Student: The target is a lysozyme inhibitor LprI-like N-terminal domain-containing protein from Roseobacteraceae, possibly just one domain of it: MRLVCMFALLAATAPSWAAAQSFPCRSEATQMELTQCAYEDWQAADAELNRAWKIVKPKADRRGQGQGLLQAQRAWLQFRDATCDAERNQYEGGTIAPMIGFACLARVTRTRTQELWQYDY

The starting binder is a nanobody, numbered sequentially rather than by an antibody scheme: QVQLQESGGGLVQAGGSLRLSCAASGNIFSFINMGWYRQAPGKEREFVAAINFFGKTKYADSVKGRFTISRDNAKNTVYLQMNSLKPEDTAVYYCASLNSGYWGQGTQVTVSS

Predicted complex (target, then binder):
Amino acid sequence: MRLVCMFALLAATAPSWAAAQSFPCRSEATQMELTQCAYEDWQAADAELNRAWKIVKPKADRRGQGQGLLQAQRAWLQFRDATCDAERNQYEGGTIAPMIGFACLARVTRTRTQELWQYDY
Amino acid sequence: QVQLQESGGGLVQAGGSLRLSCAASGNIFSFINMGWYRQAPGKEREFVAAINFFGKTKYADSVKGRFTISRDNAKNTVYLQMNSLKPEDTAVYYCASLNSGYWGQGTQVTVSS
């Protein structure tokens, strides 16, 4: 279940975009191929975060900590989008900018996933 | 501030067509993976269609072949073209950001027989 569904509350589900990497991630790939690869890497990172969330959120709920963790996760989503937009804007006008944005999203998401595992007890 | 605003709903006869629009404002990463959902009175909100950043689409079985989702990234706008409408398509239609959890306020679609 993606984080988007936590806001819907009415059993609405999003289809999974989960996919293995479908484009070359080599240094000699075209800019378009690198951008698609960065997008797919972010999708993989997002899937791992959602997997961790499905494990740790119920544990936090049983400890009475679930609402605080949810509030933190909502703030983190806003941080993720803002910080990666700021990073991408350093390259605004260049063909590399979308790739930088997706790479940032993947990096920030993996860091958050590591933090979430601290609630696995 | 991220906002999603749907438009284009209305009353249409069965067999007719409507085109819904979802105008998005705010951070661009809030609009990477976008979708349409609908909710009829007394029913659960259900998935209709989704589109990713690169234009890849997915559809609910009940609308395949009749509905088309598309996007214009330059305008931060997502569209739902609804053809061959049926009374069963009557619902409030919601635009959503699948990656950031934002929802629009909804637009009513009513299909008369």
């Amino acid at each position: 279940m993606r984080l988007v569904c936590m806001f819907a509350l009415l059993a609405a589900t999003a289809p999974s975009w989960a996919a293995a990497q479908s484009f070359p991630c080599r240094s000699e790939a075209t800019q378009m191929e690198l951008t698609q690869c960065a997008y797919e890497d972010w999708q993989a990172a997002d899937a791992e975060l959602n997997r961790a969330w499905k494990i740790v959120k119920p544990k936090a709920d049983r400890r009475g900590q679930g609402q605080g963790l949810l509030q933190a996760q909502r703030a983190w989503l806003q941080f993720r989008d803002a910080t990666c937009d700021a990073e991408r804007n350093q390259y605004e006008g260049g063909t590399i900018a979308p790739m930088i944005g997706f790479a940032c999203l993947a990096r920030v998401t993996r860091t958050r996933t590591q933090e979430l595992w601290q609630y696995d007890y | 501030q991220v906002q999603l605003q749907e438009s284009g709903g209305g009353l249409v006869q069965a067999g007719g067509s409507l085109r819904l629009s979802c105008a998005a404002s705010g951070n661009i990463f809030s609009f990477i993976n976008m979708g349409w959902y609908r909710q009829a009175p007394g029913k659960e909100r259900e998935f209709v269609a989704a589109i990713n950043f690169f234009g890849k689409t997915k559809y609910a079985d009940s609308v395949k072949g009749r509905f088309t989702i598309s996007r214009d990234n330059a305008k931060n706008t997502v569209y739902l073209q609804m053809n061959s409408l049926k009374p069963e398509d009557t619902a409030v239609y919601y635009c959503a950001s699948l990656n950031s959890g934002y929802w629009g306020q909804g637009t009513q679609v009513t299909v008369s027989s």

Where does it sit?

Tutor: The binder's CDR1 lies against target helices near D81, D85 and R88. CDR2 meets target Y39, F102 and the loop carrying P15 and W17, while CDR3 reaches target W42, R80 and D81. Every structure and outcome here is computed, with no lab measurement. Each mutant is compared with the parent, the best design so far.

Student: Do N to G at position 52 and F to L at position 54 hurt or help binding?

Tutor: They hurt badly, the model predicts. In CDR2, N52 rests on target W17 and F54 on target T35, Q36 and Y39. Smaller side chains may cover these poorly, but the mutant has no reliable pose to inspect.

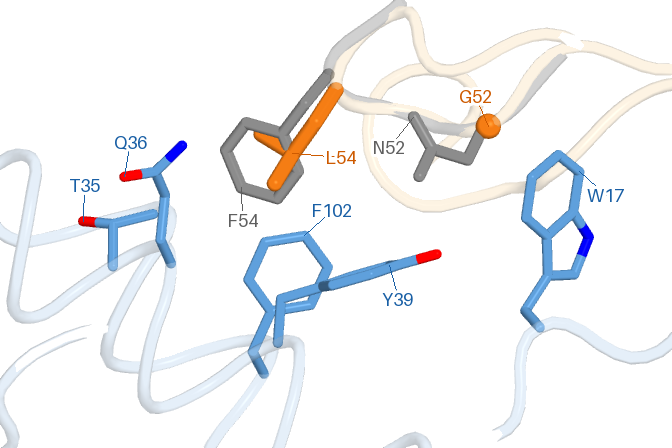
Both replacements overlaid on the parent's pose near target W17 and Y39, with old side chains gray, new ones orange and target residues blue. Dashes in these pictures mark polar contacts in a single prediction; a bond that most other predictions lack is treated as absent in the text.

Student: With F to M at position 53 and N to W at position 99, would binding suffer?

Tutor: Yes, predicted binding suffers greatly. F53 normally meets target F102, while CDR3's N99 touches target W42 and hydrogen-bonds through its backbone to target R80. Lost aromatic packing or added bulk could explain why no convincing complex emerges.

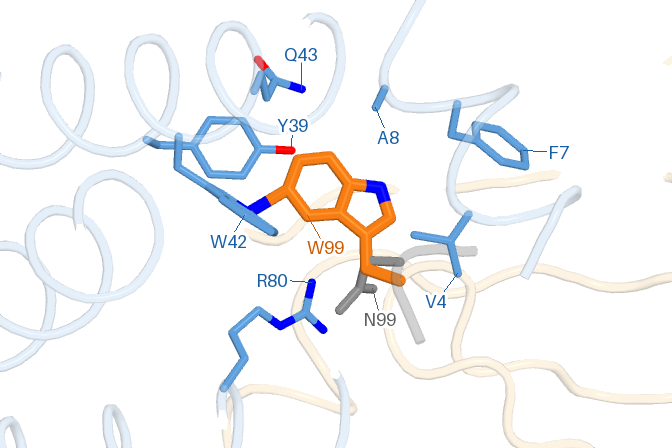
N to W at position 99, near target W42 and R80.

Student: How do L to W at position 98 and Y to P at position 102 affect recognition?

Tutor: Predicted recognition falls sharply. In CDR3, L98 sits against target A14, and Y102 grazes target Q78. Tryptophan may crowd the site, or proline distort the loop; the mutant's placement is too uncertain to tell.

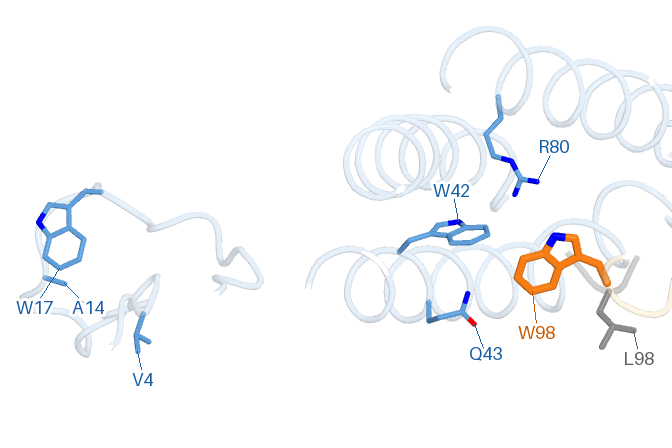
L to W at position 98, near target A14 and W17.

Student: Do A to I at position 50 and K to L at position 58 weaken binding?

Tutor: Yes, markedly in the prediction. Both original CDR2 residues touch target P15 and W17, and K58 hydrogen-bonds to the target's S16 backbone. Leucine's side chain cannot do that, and isoleucine needs more room than alanine. No dependable pose results.

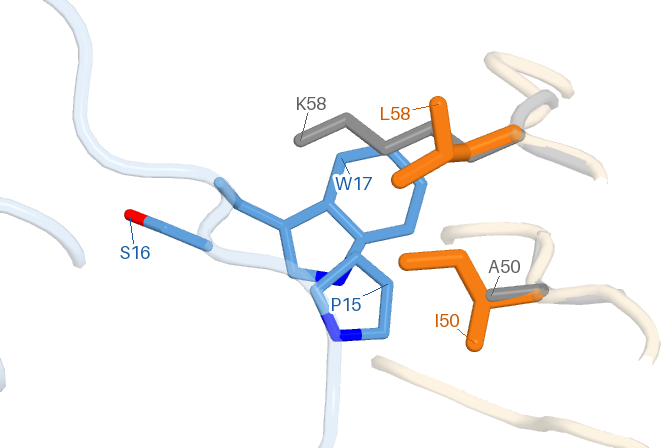
The replacements at 50 and 58 overlaid on the parent's pose, beside target P15, S16 and W17.

Student: Do N to R at position 52 and F to S at position 54 hurt or help?

Tutor: They are predicted to hurt severely. Arginine brings a long, charged side chain beside target W17, and serine removes the ring lying on target Y39. Either might be why the mutant finds no settled position.

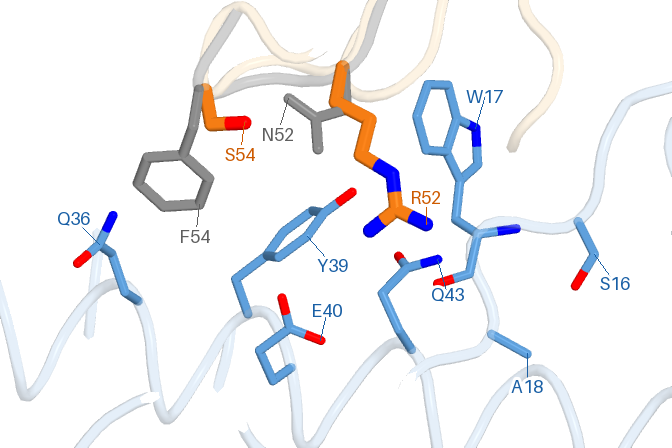
The replacements at 52 and 54 overlaid on the parent's pose, near target W17, Q36 and Y39.

Student: Would binding suffer with S to T at position 30 and Y to D at position 102?

Tutor: Yes, it is expected to. CDR1's S30 hydrogen-bonds to target D81, but threonine holds no lasting contact, and D102 only brushes target R2. Binder S100 also loses its bonds to target R80 and D81, so this polar network seems easily disturbed.

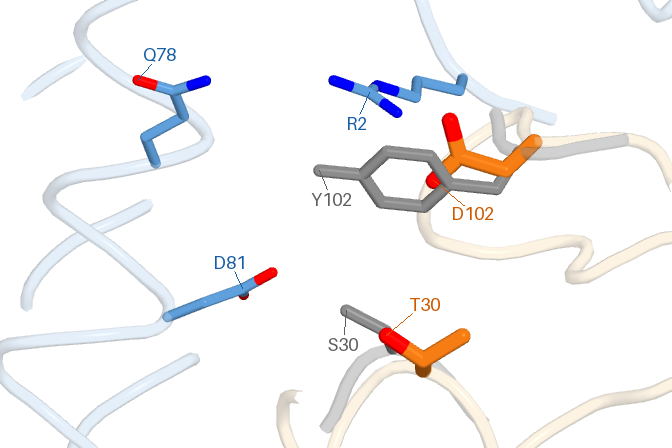
The replacements at 30 and 102, with target R2, Q78 and D81.

Student: What happens to recognition with I to E at position 28 and N to M at position 99?

Tutor: Modelled recognition suffers greatly. I28 lies against target R88, which might suit glutamate, though target D85 could repel it. Methionine removes the compact amide beside target W42. With no trustworthy pose, the cause stays open.

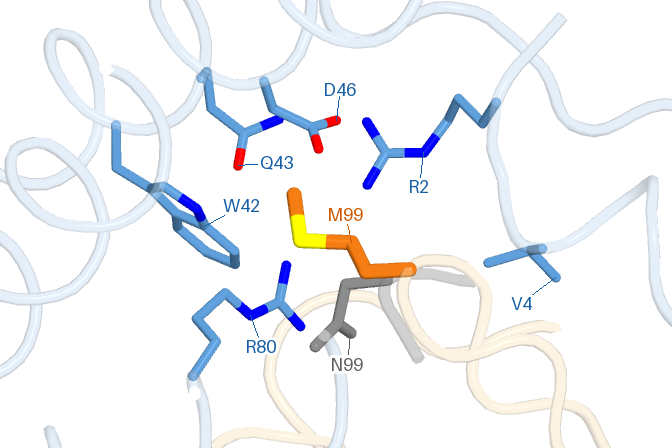
N to M at position 99 overlaid on the parent's pose, near target W42 and R80.

Student: Do I to T at position 28 and N to D at position 52 weaken binding?

Tutor: No, predicted binding looks about the same. T28 only skims target D85 and R88, while D52, shaped much like asparagine, still rests on target W17. Size may matter more than charge there. The parent stays.

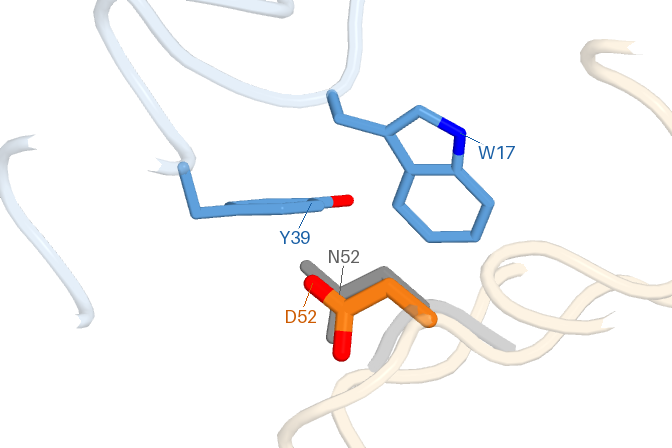
N to D at position 52, beside target W17 and Y39.

Student: Do I to M at position 51 and Y to Q at position 102 hurt or help?

Tutor: They hurt, by prediction. Both sit at the interface's edge: M51 grazes target W17 as isoleucine does, and Q102 trades a faint touch on target Q78 for one on M1. Despite gains elsewhere, binder S100 again loses its bonds to target R80 and D81, a plausible cause.

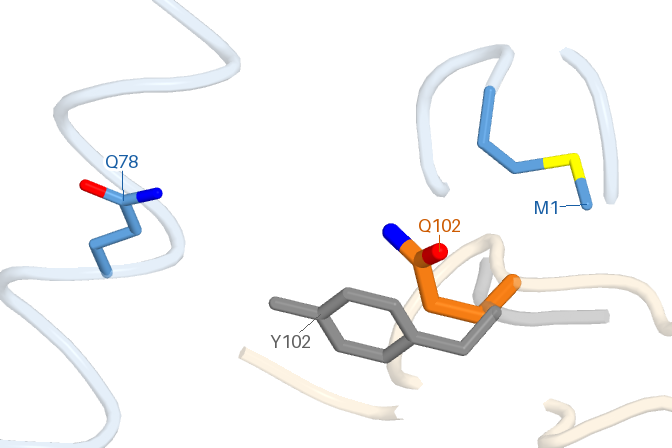
Y to Q at position 102, with target M1 and Q78.

Student: With I to T at position 28 and F to S at position 29, would binding suffer?

Tutor: No, predicted binding actually improves, and this becomes the parent. F29 spreads across target D81, C84, D85, R88, G101 and L105. Serine covers less but hydrogen-bonds to target D85 through both side chain and backbone, and T28 adds another backbone bond there. Satisfying that carboxylate apparently outweighs the lost packing.

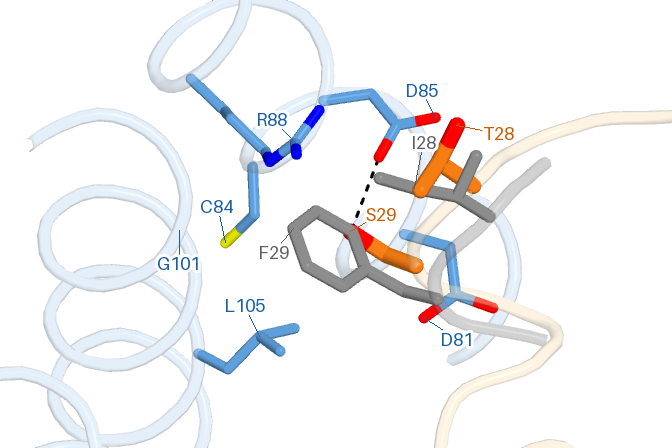
The replacements at 28 and 29, near target D81, D85 and R88.

Student: How does recognition respond to F to L at position 53 and Y to V at position 102?

Tutor: It is predicted to drop steeply, leaving no credible pose. Binder F53 loses the ring that meets target F102, and binder Y102, now against target L3, shrinks too. Both mutants lacking F53 fare poorly, though each carries another replacement.

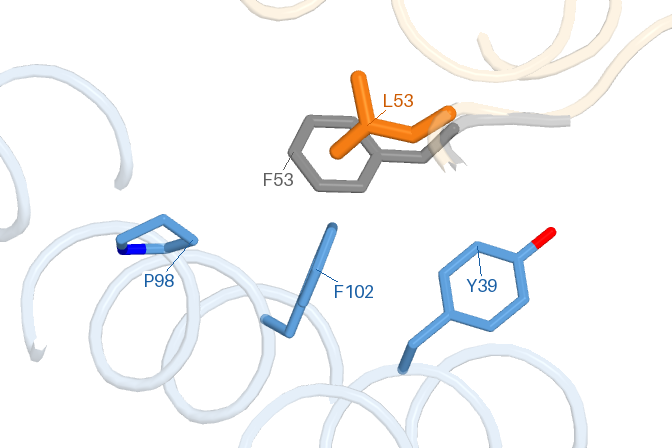
F to L at position 53 overlaid on the parent's pose, near target Y39 and F102.

Student: Do F to Y at position 54 and T to I at position 57 weaken binding?

Tutor: Yes, drastically in the model, which cannot place the mutant with confidence. T57 has no persistent contact, whereas F54 nestles against target M32, T35, Q36 and Y39. Perhaps even a hydroxyl is unwelcome there, or isoleucine unsettles CDR2.

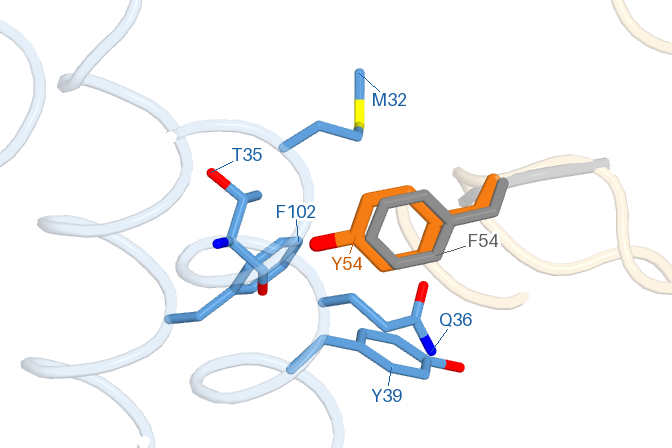
F to Y at position 54 overlaid on the parent's pose, near target M32, T35, Q36 and Y39.

Student: Do T to H at position 28 and G to W at position 101 hurt or help?

Tutor: They help, the model predicts, giving a new parent. H28 keeps the backbone bond to target D85 and adds packing on D85 and R88. CDR3's G101 hardly reaches the target, but tryptophan settles against target F7, L10, A11, W53, Q73 and L77 as the pose shifts. Covering that largely hydrophobic patch probably contributes, though neither replacement appears alone.

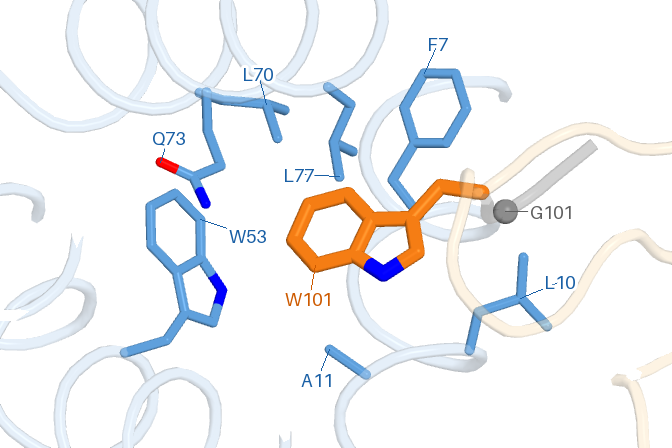
G to W at position 101, among target F7, L10, W53, Q73 and L77.

Student: Would binding suffer with N to D at position 27 and I to G at position 51?

Tutor: Yes, predicted binding suffers heavily. N27 rests on target D85; aspartate puts a negative charge close to target D81 and D85, so repulsion is likely. G51 still grazes target W17, but may loosen CDR2.

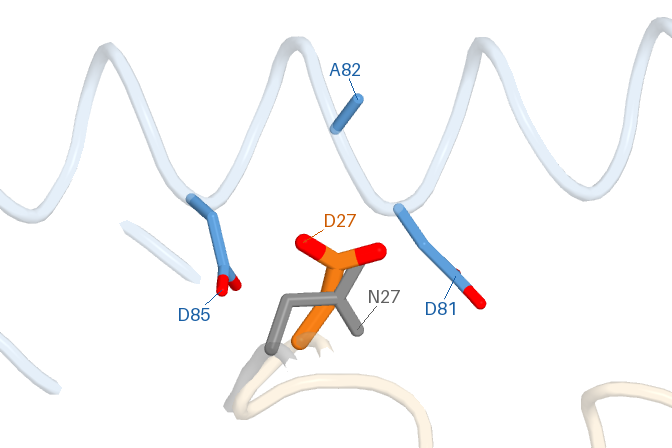
N to D at position 27, beside target D81, A82 and D85.

Student: What do N to L at position 27 and Y to L at position 102 do to recognition?

Tutor: Predicted recognition improves, and both carry forward into the parent. L27 extends the contact from target D85 to D81 and A82, plausibly covering the helix without adding charge. L102 gives up tyrosine's faint contacts with target L10 and Q78, so the contacts don't explain any share it has in the gain.

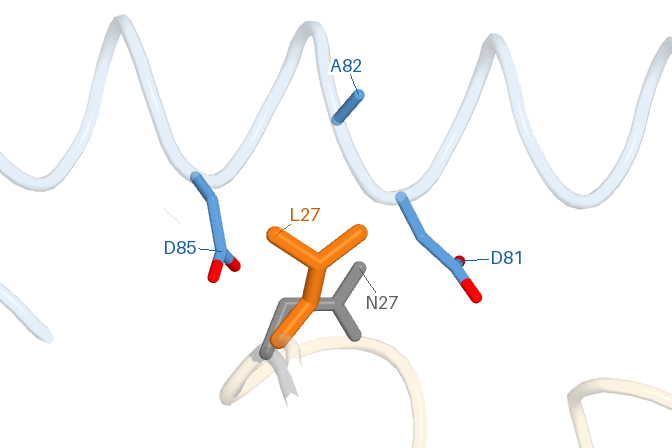
N to L at position 27, beside target D81, A82 and D85.

Student: Do S to Y at position 29 and N to S at position 33 weaken binding?

Tutor: Yes, a large loss is predicted. Y29 packs broadly, much like the original phenylalanine, but forfeits serine's bonds to target D85. CDR1's N33 touches target W17 and hydrogen-bonds to target Y39 and Q43; the shorter serine scarcely reaches Y39. Extra packing seems a poor substitute for those bonds.

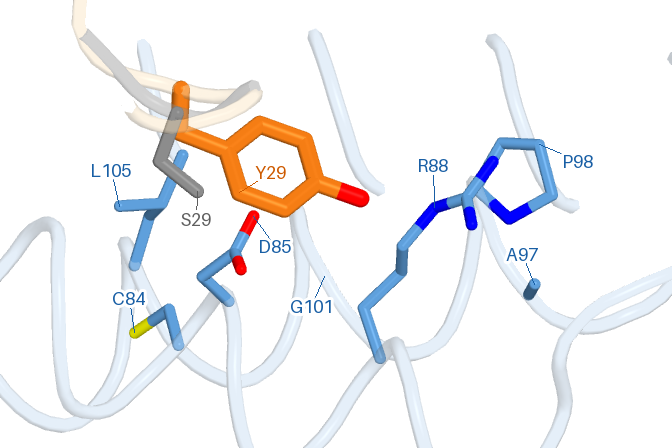
S to Y at position 29, near target C84, D85, R88 and L105.

Student: Do S to Y at position 30 and S to L at position 100 hurt or help?

Tutor: They are predicted to hurt badly. Both serines hydrogen-bond to target D81, and S100 to target R80 too. Their bulky replacements make only glancing contact, the pose shifts, and binder S29 lets go of target D85. Small hydroxyl side chains seem to suit this charged surface.

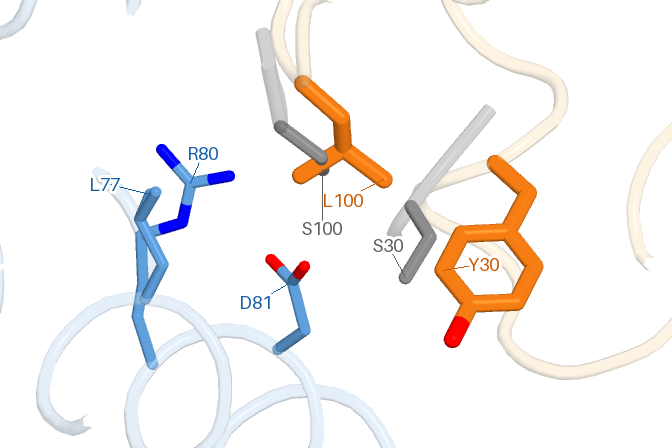
The replacements at 30 and 100, near target L77, R80 and D81.

Student: Which design is best overall?

Tutor: The current parent, with L27, H28, S29, W101 and L102. It is predicted to bind far better than the start, with a confidently modelled interface: QVQLQESGGGLVQAGGSLRLSCAASGLHSSFINMGWYRQAPGKEREFVAAINFFGKTKYADSVKGRFTISRDNAKNTVYLQMNSLKPEDTAVYYCASLNSWLWGQGTQVTVSS

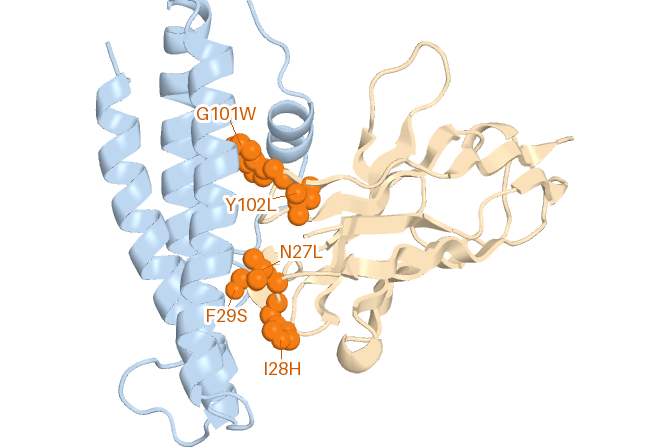
The final complex, with the target pale blue, the binder pale orange and side chains differing from the start as orange spheres.

Student: So what does this target want?

Tutor: Replacements come in pairs, so individual credit is inferred. The predictions favor serines at binder positions 29, 30 and 100, hydrogen-bonding to target R80, D81 and D85, with leucine at 27 and histidine at 28 packing alongside. They favor tryptophan at 101 on the hydrophobic patch around target F7, W53 and L77.

They also favor keeping binder F53 against target F102, F54 and N33 against target Y39, and N99 by target W42. Around target P15 and W17, they favor A50, K58 and asparagine or aspartate at 52. They argue against negative charge at 27, bulk in place of the three serines, and changes that break S100's hydrogen bonds.